Engineer: The target is the IS66 transposase C-terminal domain-containing protein from Eubacteriales: MIDTVNGANSSAIIYGIAETAKANNLKPFNYFEYLLAEIPKHVDDKNTDFLAELLPWSDMLPENIRKPQKASGK

The starting minibinder is: MSRRERLARLRRLARRRFRRLLRRRGRPPPSRVTLETVAELVAAAVIDEEDESSVDRFVERVDRYERRSGRSPESLFSLLARRVASAL

Analyst: All structures and binding effects here are computed, not measured, however plausible they seem.

Engineer: What does R68T do? In the binder's third helix, Arg68 rests against target Pro40.

Analyst: It is predicted to be neutral. The shorter threonine only grazes Pro40, so that contact seems dispensable.

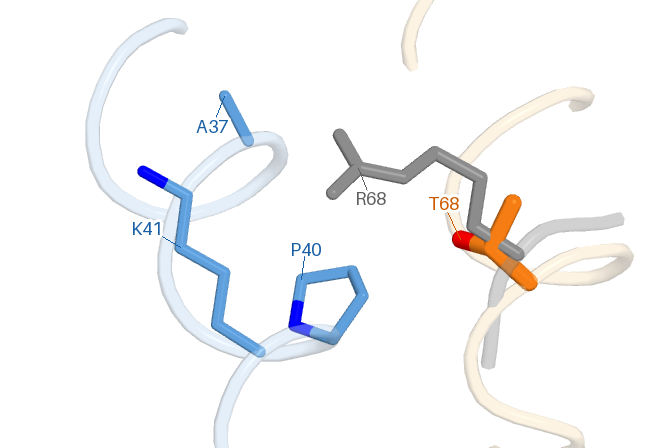
R68T beside target Ala37, Pro40 and Lys41, with the old side chain gray, the new one orange and target residues blue. Throughout, dashed lines are the polar contacts of just the one model drawn; the text follows the consensus of the predictions, so the two can differ.

Engineer: What about R71H with L88R? These binder loop residues brush target Val43 and Trp57, respectively.

Analyst: Predicted binding is unchanged. Histidine still skims Val43, while the new arginine finds no lasting partner. Both positions look peripheral.

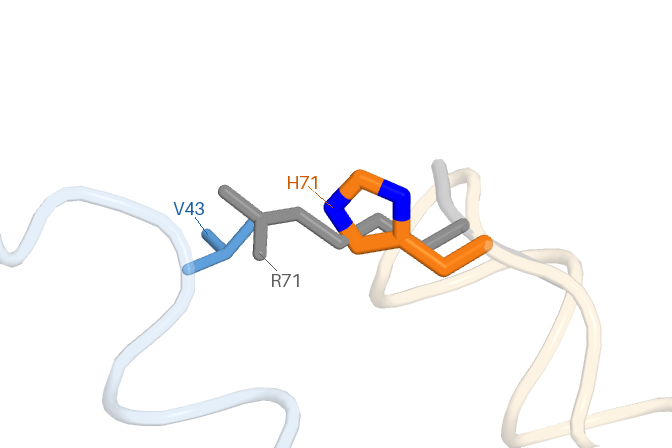
R71H near target Val43.

Engineer: And R71I, putting a hydrophobic side chain by target Val43?

Analyst: This is also predicted to be neutral. Isoleucine only brushes target Ile39 and Val43, probably burying little surface, although binder Phe77 gains contact with target Ile17.

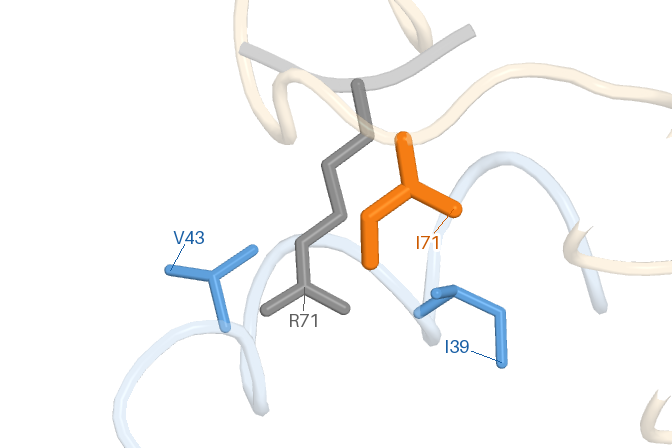
R71I with target Ile39 and Val43.

Engineer: In the binder's first helix, Arg3 sits near the like charge of target Lys22. How does R3K fare?

Analyst: It is predicted to bind about as tightly. Lysine makes no persistent target contact, so any repulsion there may be minor. A new salt bridge from binder Glu49 to target Lys27 brings no evident benefit.

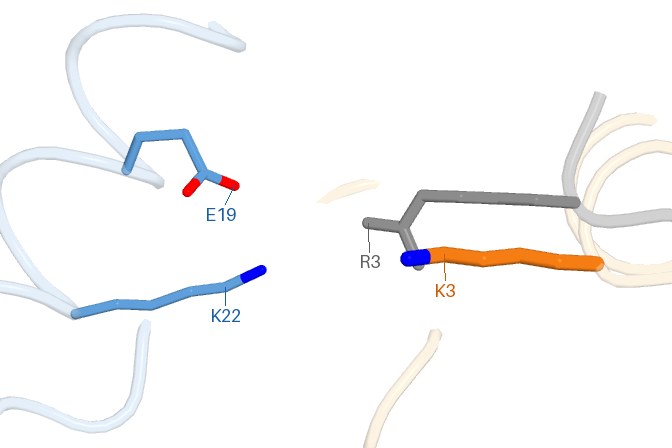
R3K with target Glu19 and Lys22.

Engineer: Take R61I with R71L. Arg61, in the binder's third helix, forms a salt bridge with target Glu33, while Arg71 grazes target Val43.

Analyst: The pair is predicted to be neutral. Ile61 lies against target Phe29, Glu33 and Leu36, and Leu71 skims target Ile39. Nonpolar packing may compensate for the lost bridge.

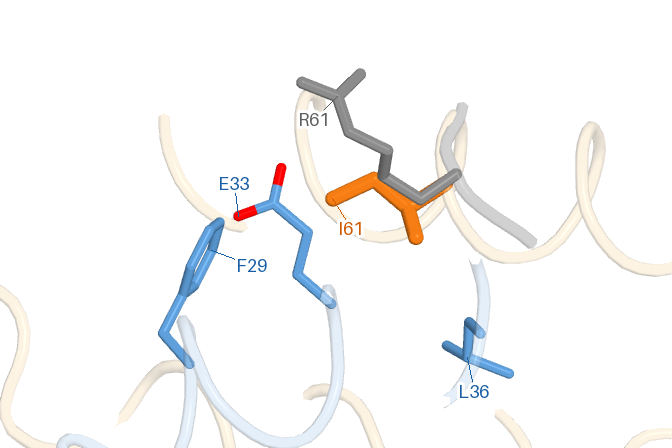
R61I with target Phe29, Glu33 and Leu36.

Engineer: How about R32M with Y65W? The binder's second-helix Arg32 pairs with target Asp3, and its third-helix Tyr65 covers target Leu36, Ile39 and Pro40.

Analyst: That variant is a poorer predicted binder. Methionine loses the salt bridge, and tryptophan keeps Leu36 and Pro40 but not Ile39. Binder Arg57 also loses its bridge to target Glu33. Either substitution could be responsible.

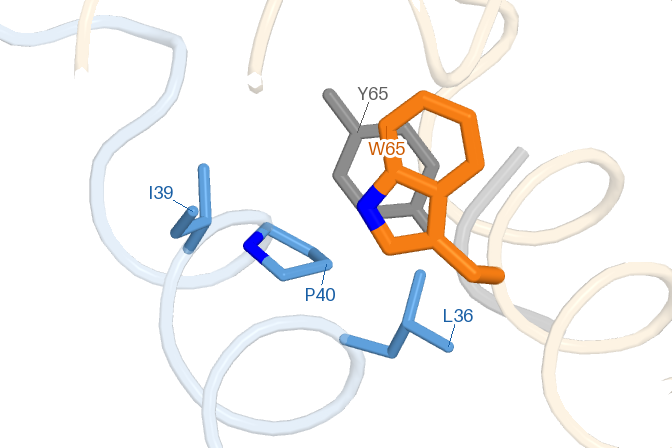
Y65W with target Leu36, Ile39 and Pro40.

Engineer: Glu40, in the binder's second helix, hydrogen-bonds to target Ser11 and Tyr15. What if E40V accompanies R71I, by target Val43?

Analyst: Predicted binding stays level. Val40 packs against target Ser11 and Ile14, perhaps offsetting the missing hydrogen bonds, while Ile71 hardly reaches Val43.

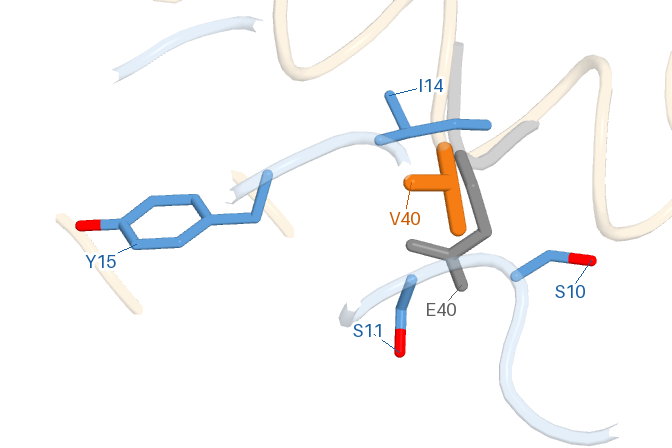
E40V with target Ser10, Ser11, Ile14 and Tyr15.

Engineer: And replacing that glutamate through E40Y, together with L7V? The binder's first-helix Leu7 just touches target Tyr15.

Analyst: Again the prediction is neutral, so the starting design remains the current lead. Tyr40 meets target Ser11 and Ile14, and Val7 makes no stable contact. Binder position 40 apparently tolerates quite different shapes.

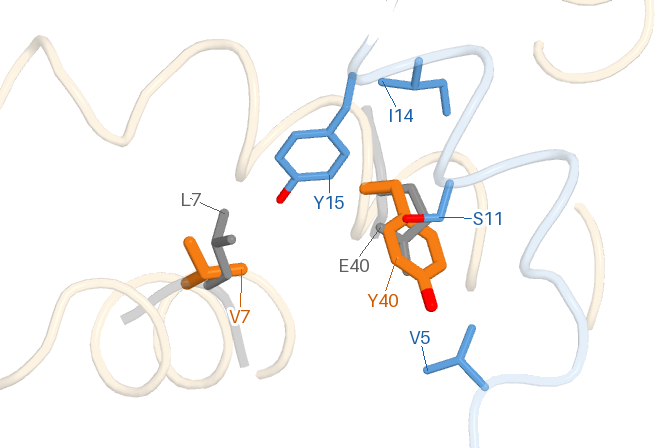
E40Y and L7V with target Val5, Ser11, Ile14 and Tyr15.

Engineer: Consider F58M with V84I. The binder's third-helix Phe58 contacts target Phe29, Phe32, Glu33 and Leu36, and its fourth-helix Val84 meets target Trp57.

Analyst: This is predicted to bind more tightly and becomes the current lead. Flexible Met58 retains both phenylalanines, while the larger Ile84 reaches target Ile17 and Pro56 as well as Trp57. A snugger hydrophobic fit is plausible, but neither substitution can be credited alone.

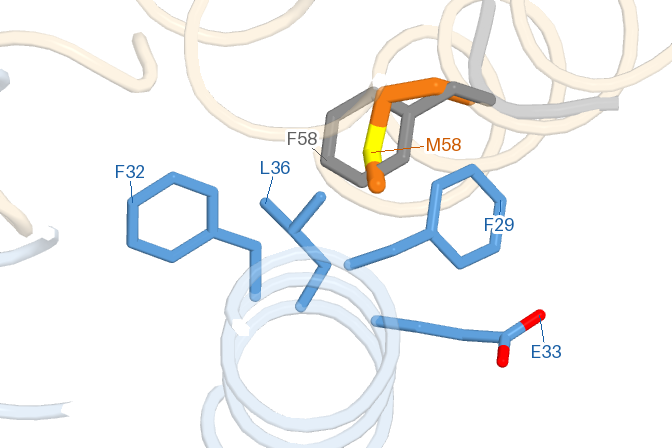
F58M with target Phe29, Phe32, Glu33 and Leu36.

Engineer: What does Y65R do to that lead, replacing the ring over target Leu36, Ile39 and Pro40?

Analyst: It is predicted to be strongly deleterious. Arginine hydrogen-bonds to the backbone of target Leu36 and packs against that residue and Ala37, but abandons Ile39 and Pro40. A charged, flexible chain probably covers this nonpolar patch poorly.

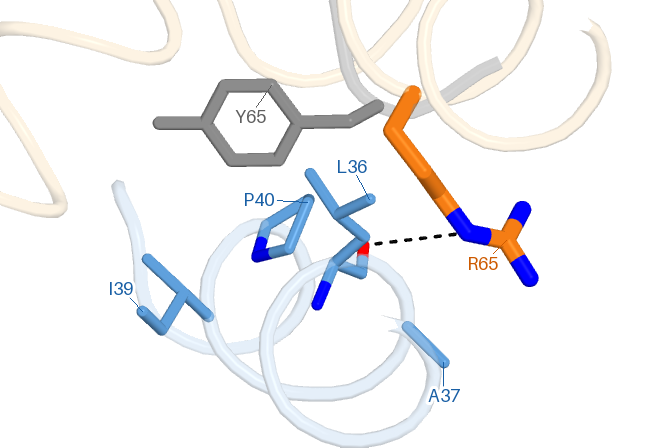
Y65R with target Leu36, Ala37, Ile39 and Pro40.

Engineer: What about L80M with I84F, in the binder's fourth helix? Leu80 touches target Ile17 and Leu35, and Ile84 touches target Ile17, Pro56 and Trp57.

Analyst: Together they are predicted to be neutral. Met80 keeps only Leu35, while Phe84 trades Trp57 for target Thr20 and Leu55. The packing seems redistributed rather than improved.

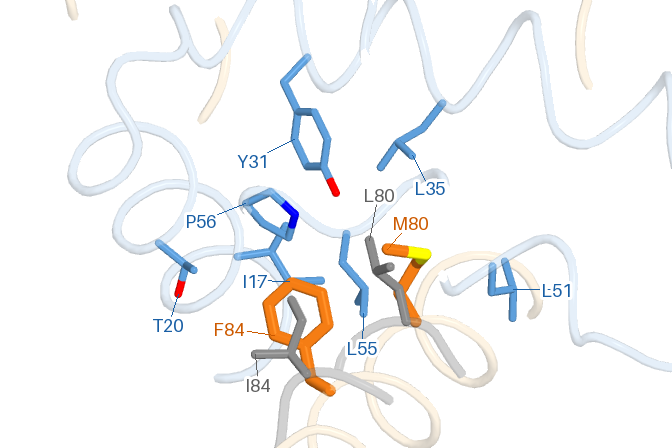
I84F and L80M with target Ile17, Thr20, Leu35, Leu51, Leu55 and Pro56.

Engineer: In the same helix, Leu76 leans on target Ile39. What comes of L76E?

Analyst: It is predicted to be beneficial, and joins F58M and V84I in the current lead. Glutamate still packs against Ile39, presumably through its methylene groups, and binder Leu41, Val62 and Phe77 gain contact with target Leu36. The interface may settle differently, but the contacts don't explain why a charge helps.

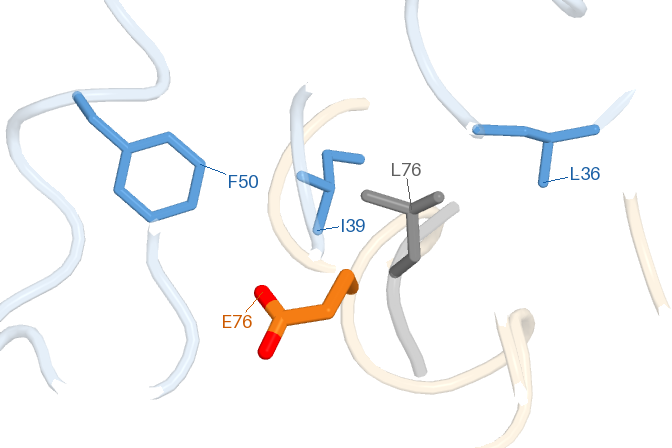
L76E with target Leu36, Ile39 and Phe50.

Engineer: And Y65W by itself, where the tyrosine still spans target Leu36, Ile39 and Pro40?

Analyst: The variant is predicted to bind far more weakly. Tryptophan again misses Ile39, and binder Phe77 loses it too, while binder Arg83 loses a salt bridge to target Asp49. The bulkier ring probably fits badly, suggesting that aromatic character alone is insufficient.

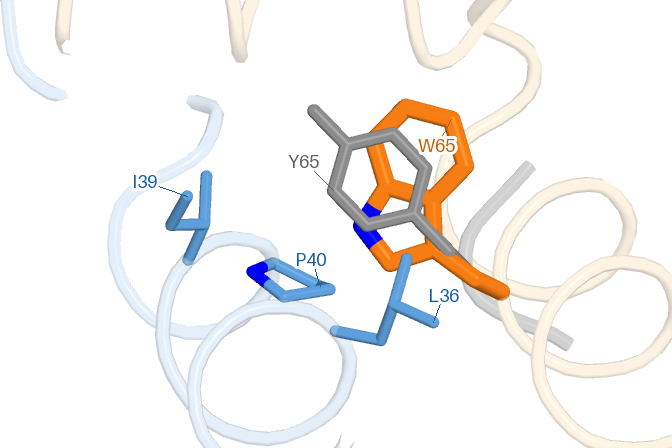
Y65W with target Leu36, Ile39 and Pro40.

Engineer: Leu41, in the binder's second helix, sits against target Ile14, Phe32 and Leu36. How does L41V compare?

Analyst: It is a poorer predicted binder. Valine keeps Ile14 and Phe32 but loses Leu36, and binder Thr37 loses its hydrogen bond to target Ser10. The shorter side chain likely underfills this hydrophobic site.

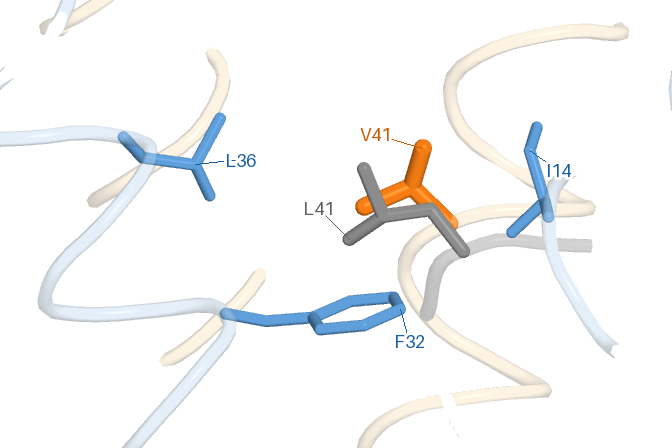
L41V with target Ile14, Phe32 and Leu36.

Engineer: Take Y65F with F77L. Tyr65 covers target Leu36, Ile39 and Pro40, while the binder's fourth-helix Phe77 contacts target Ile17, Phe32, Leu35, Leu36 and Ile39.

Analyst: The combination is predicted to be neutral. Phe65 preserves the tyrosine's contacts, so the hydroxyl seems unnecessary. Leu77 keeps only Ile17, a surprising loss to tolerate, though new packing of binder Glu74 and Ser78 against target Ile13 may compensate.

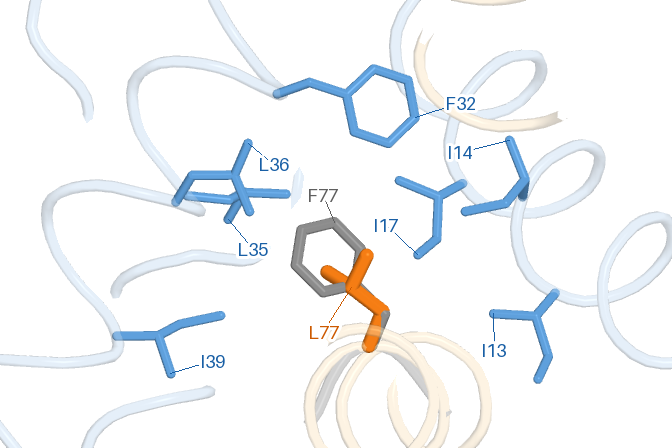
F77L with target Ile13, Ile14, Ile17, Phe32, Leu35, Leu36 and Ile39.

Engineer: What about E49V, in the binder loop that touches target Phe29?

Analyst: Predicted binding holds steady, and the current lead stays. Valine also lies against Phe29, suggesting that this contact needs no charge.

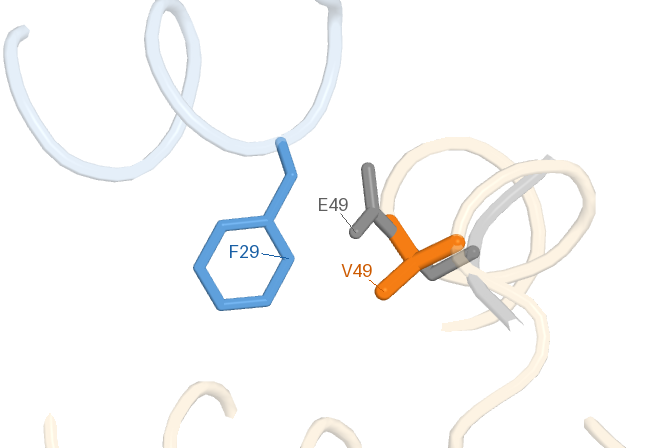
E49V beside target Phe29.

Engineer: Which design is best overall?

Analyst: The one carrying F58M, L76E and I84 from the V84I substitution is a far better predicted binder than the start, with a confidently modelled interface. Its sequence is: MSRRERLARLRRLARRRFRRLLRRRGRPPPSRVTLETVAELVAAAVIDEEDESSVDRMVERVDRYERRSGRSPESEFSLLARRIASAL

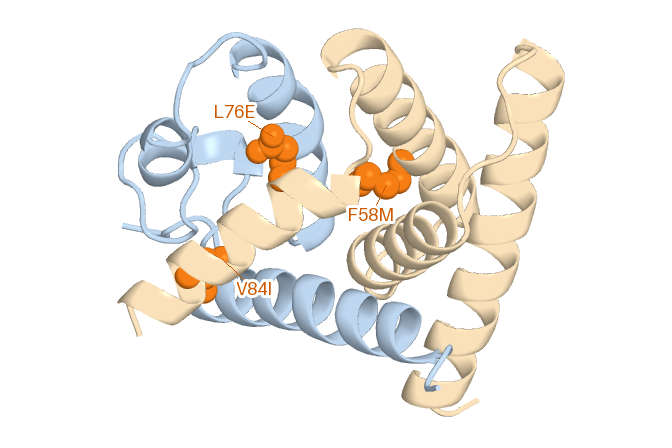
The final complex, with the target pale blue, the binder pale orange and side chains that differ from the start as orange spheres.

Engineer: So what does this target want from a binder?

Analyst: The predictions favor close nonpolar packing across target Ile14, Ile17, Phe29, Phe32, Leu36, Ile39, Pro40 and Trp57. Binder position 65 suits tyrosine, or apparently phenylalanine, reaching Ile39 and Pro40, and position 41 suits leucine, long enough to meet Leu36. Met58 and Ile84 are favored as a pair, and glutamate is preferred to leucine at 76. Binder Phe77 and Leu80 fill out the core, though both tolerate hydrophobic replacements within paired substitutions. The changes tried at binder positions 3, 40, 49, 61, 68 and 71 offer no predicted gain. The ones to avoid are arginine or tryptophan at 65 and valine at 41.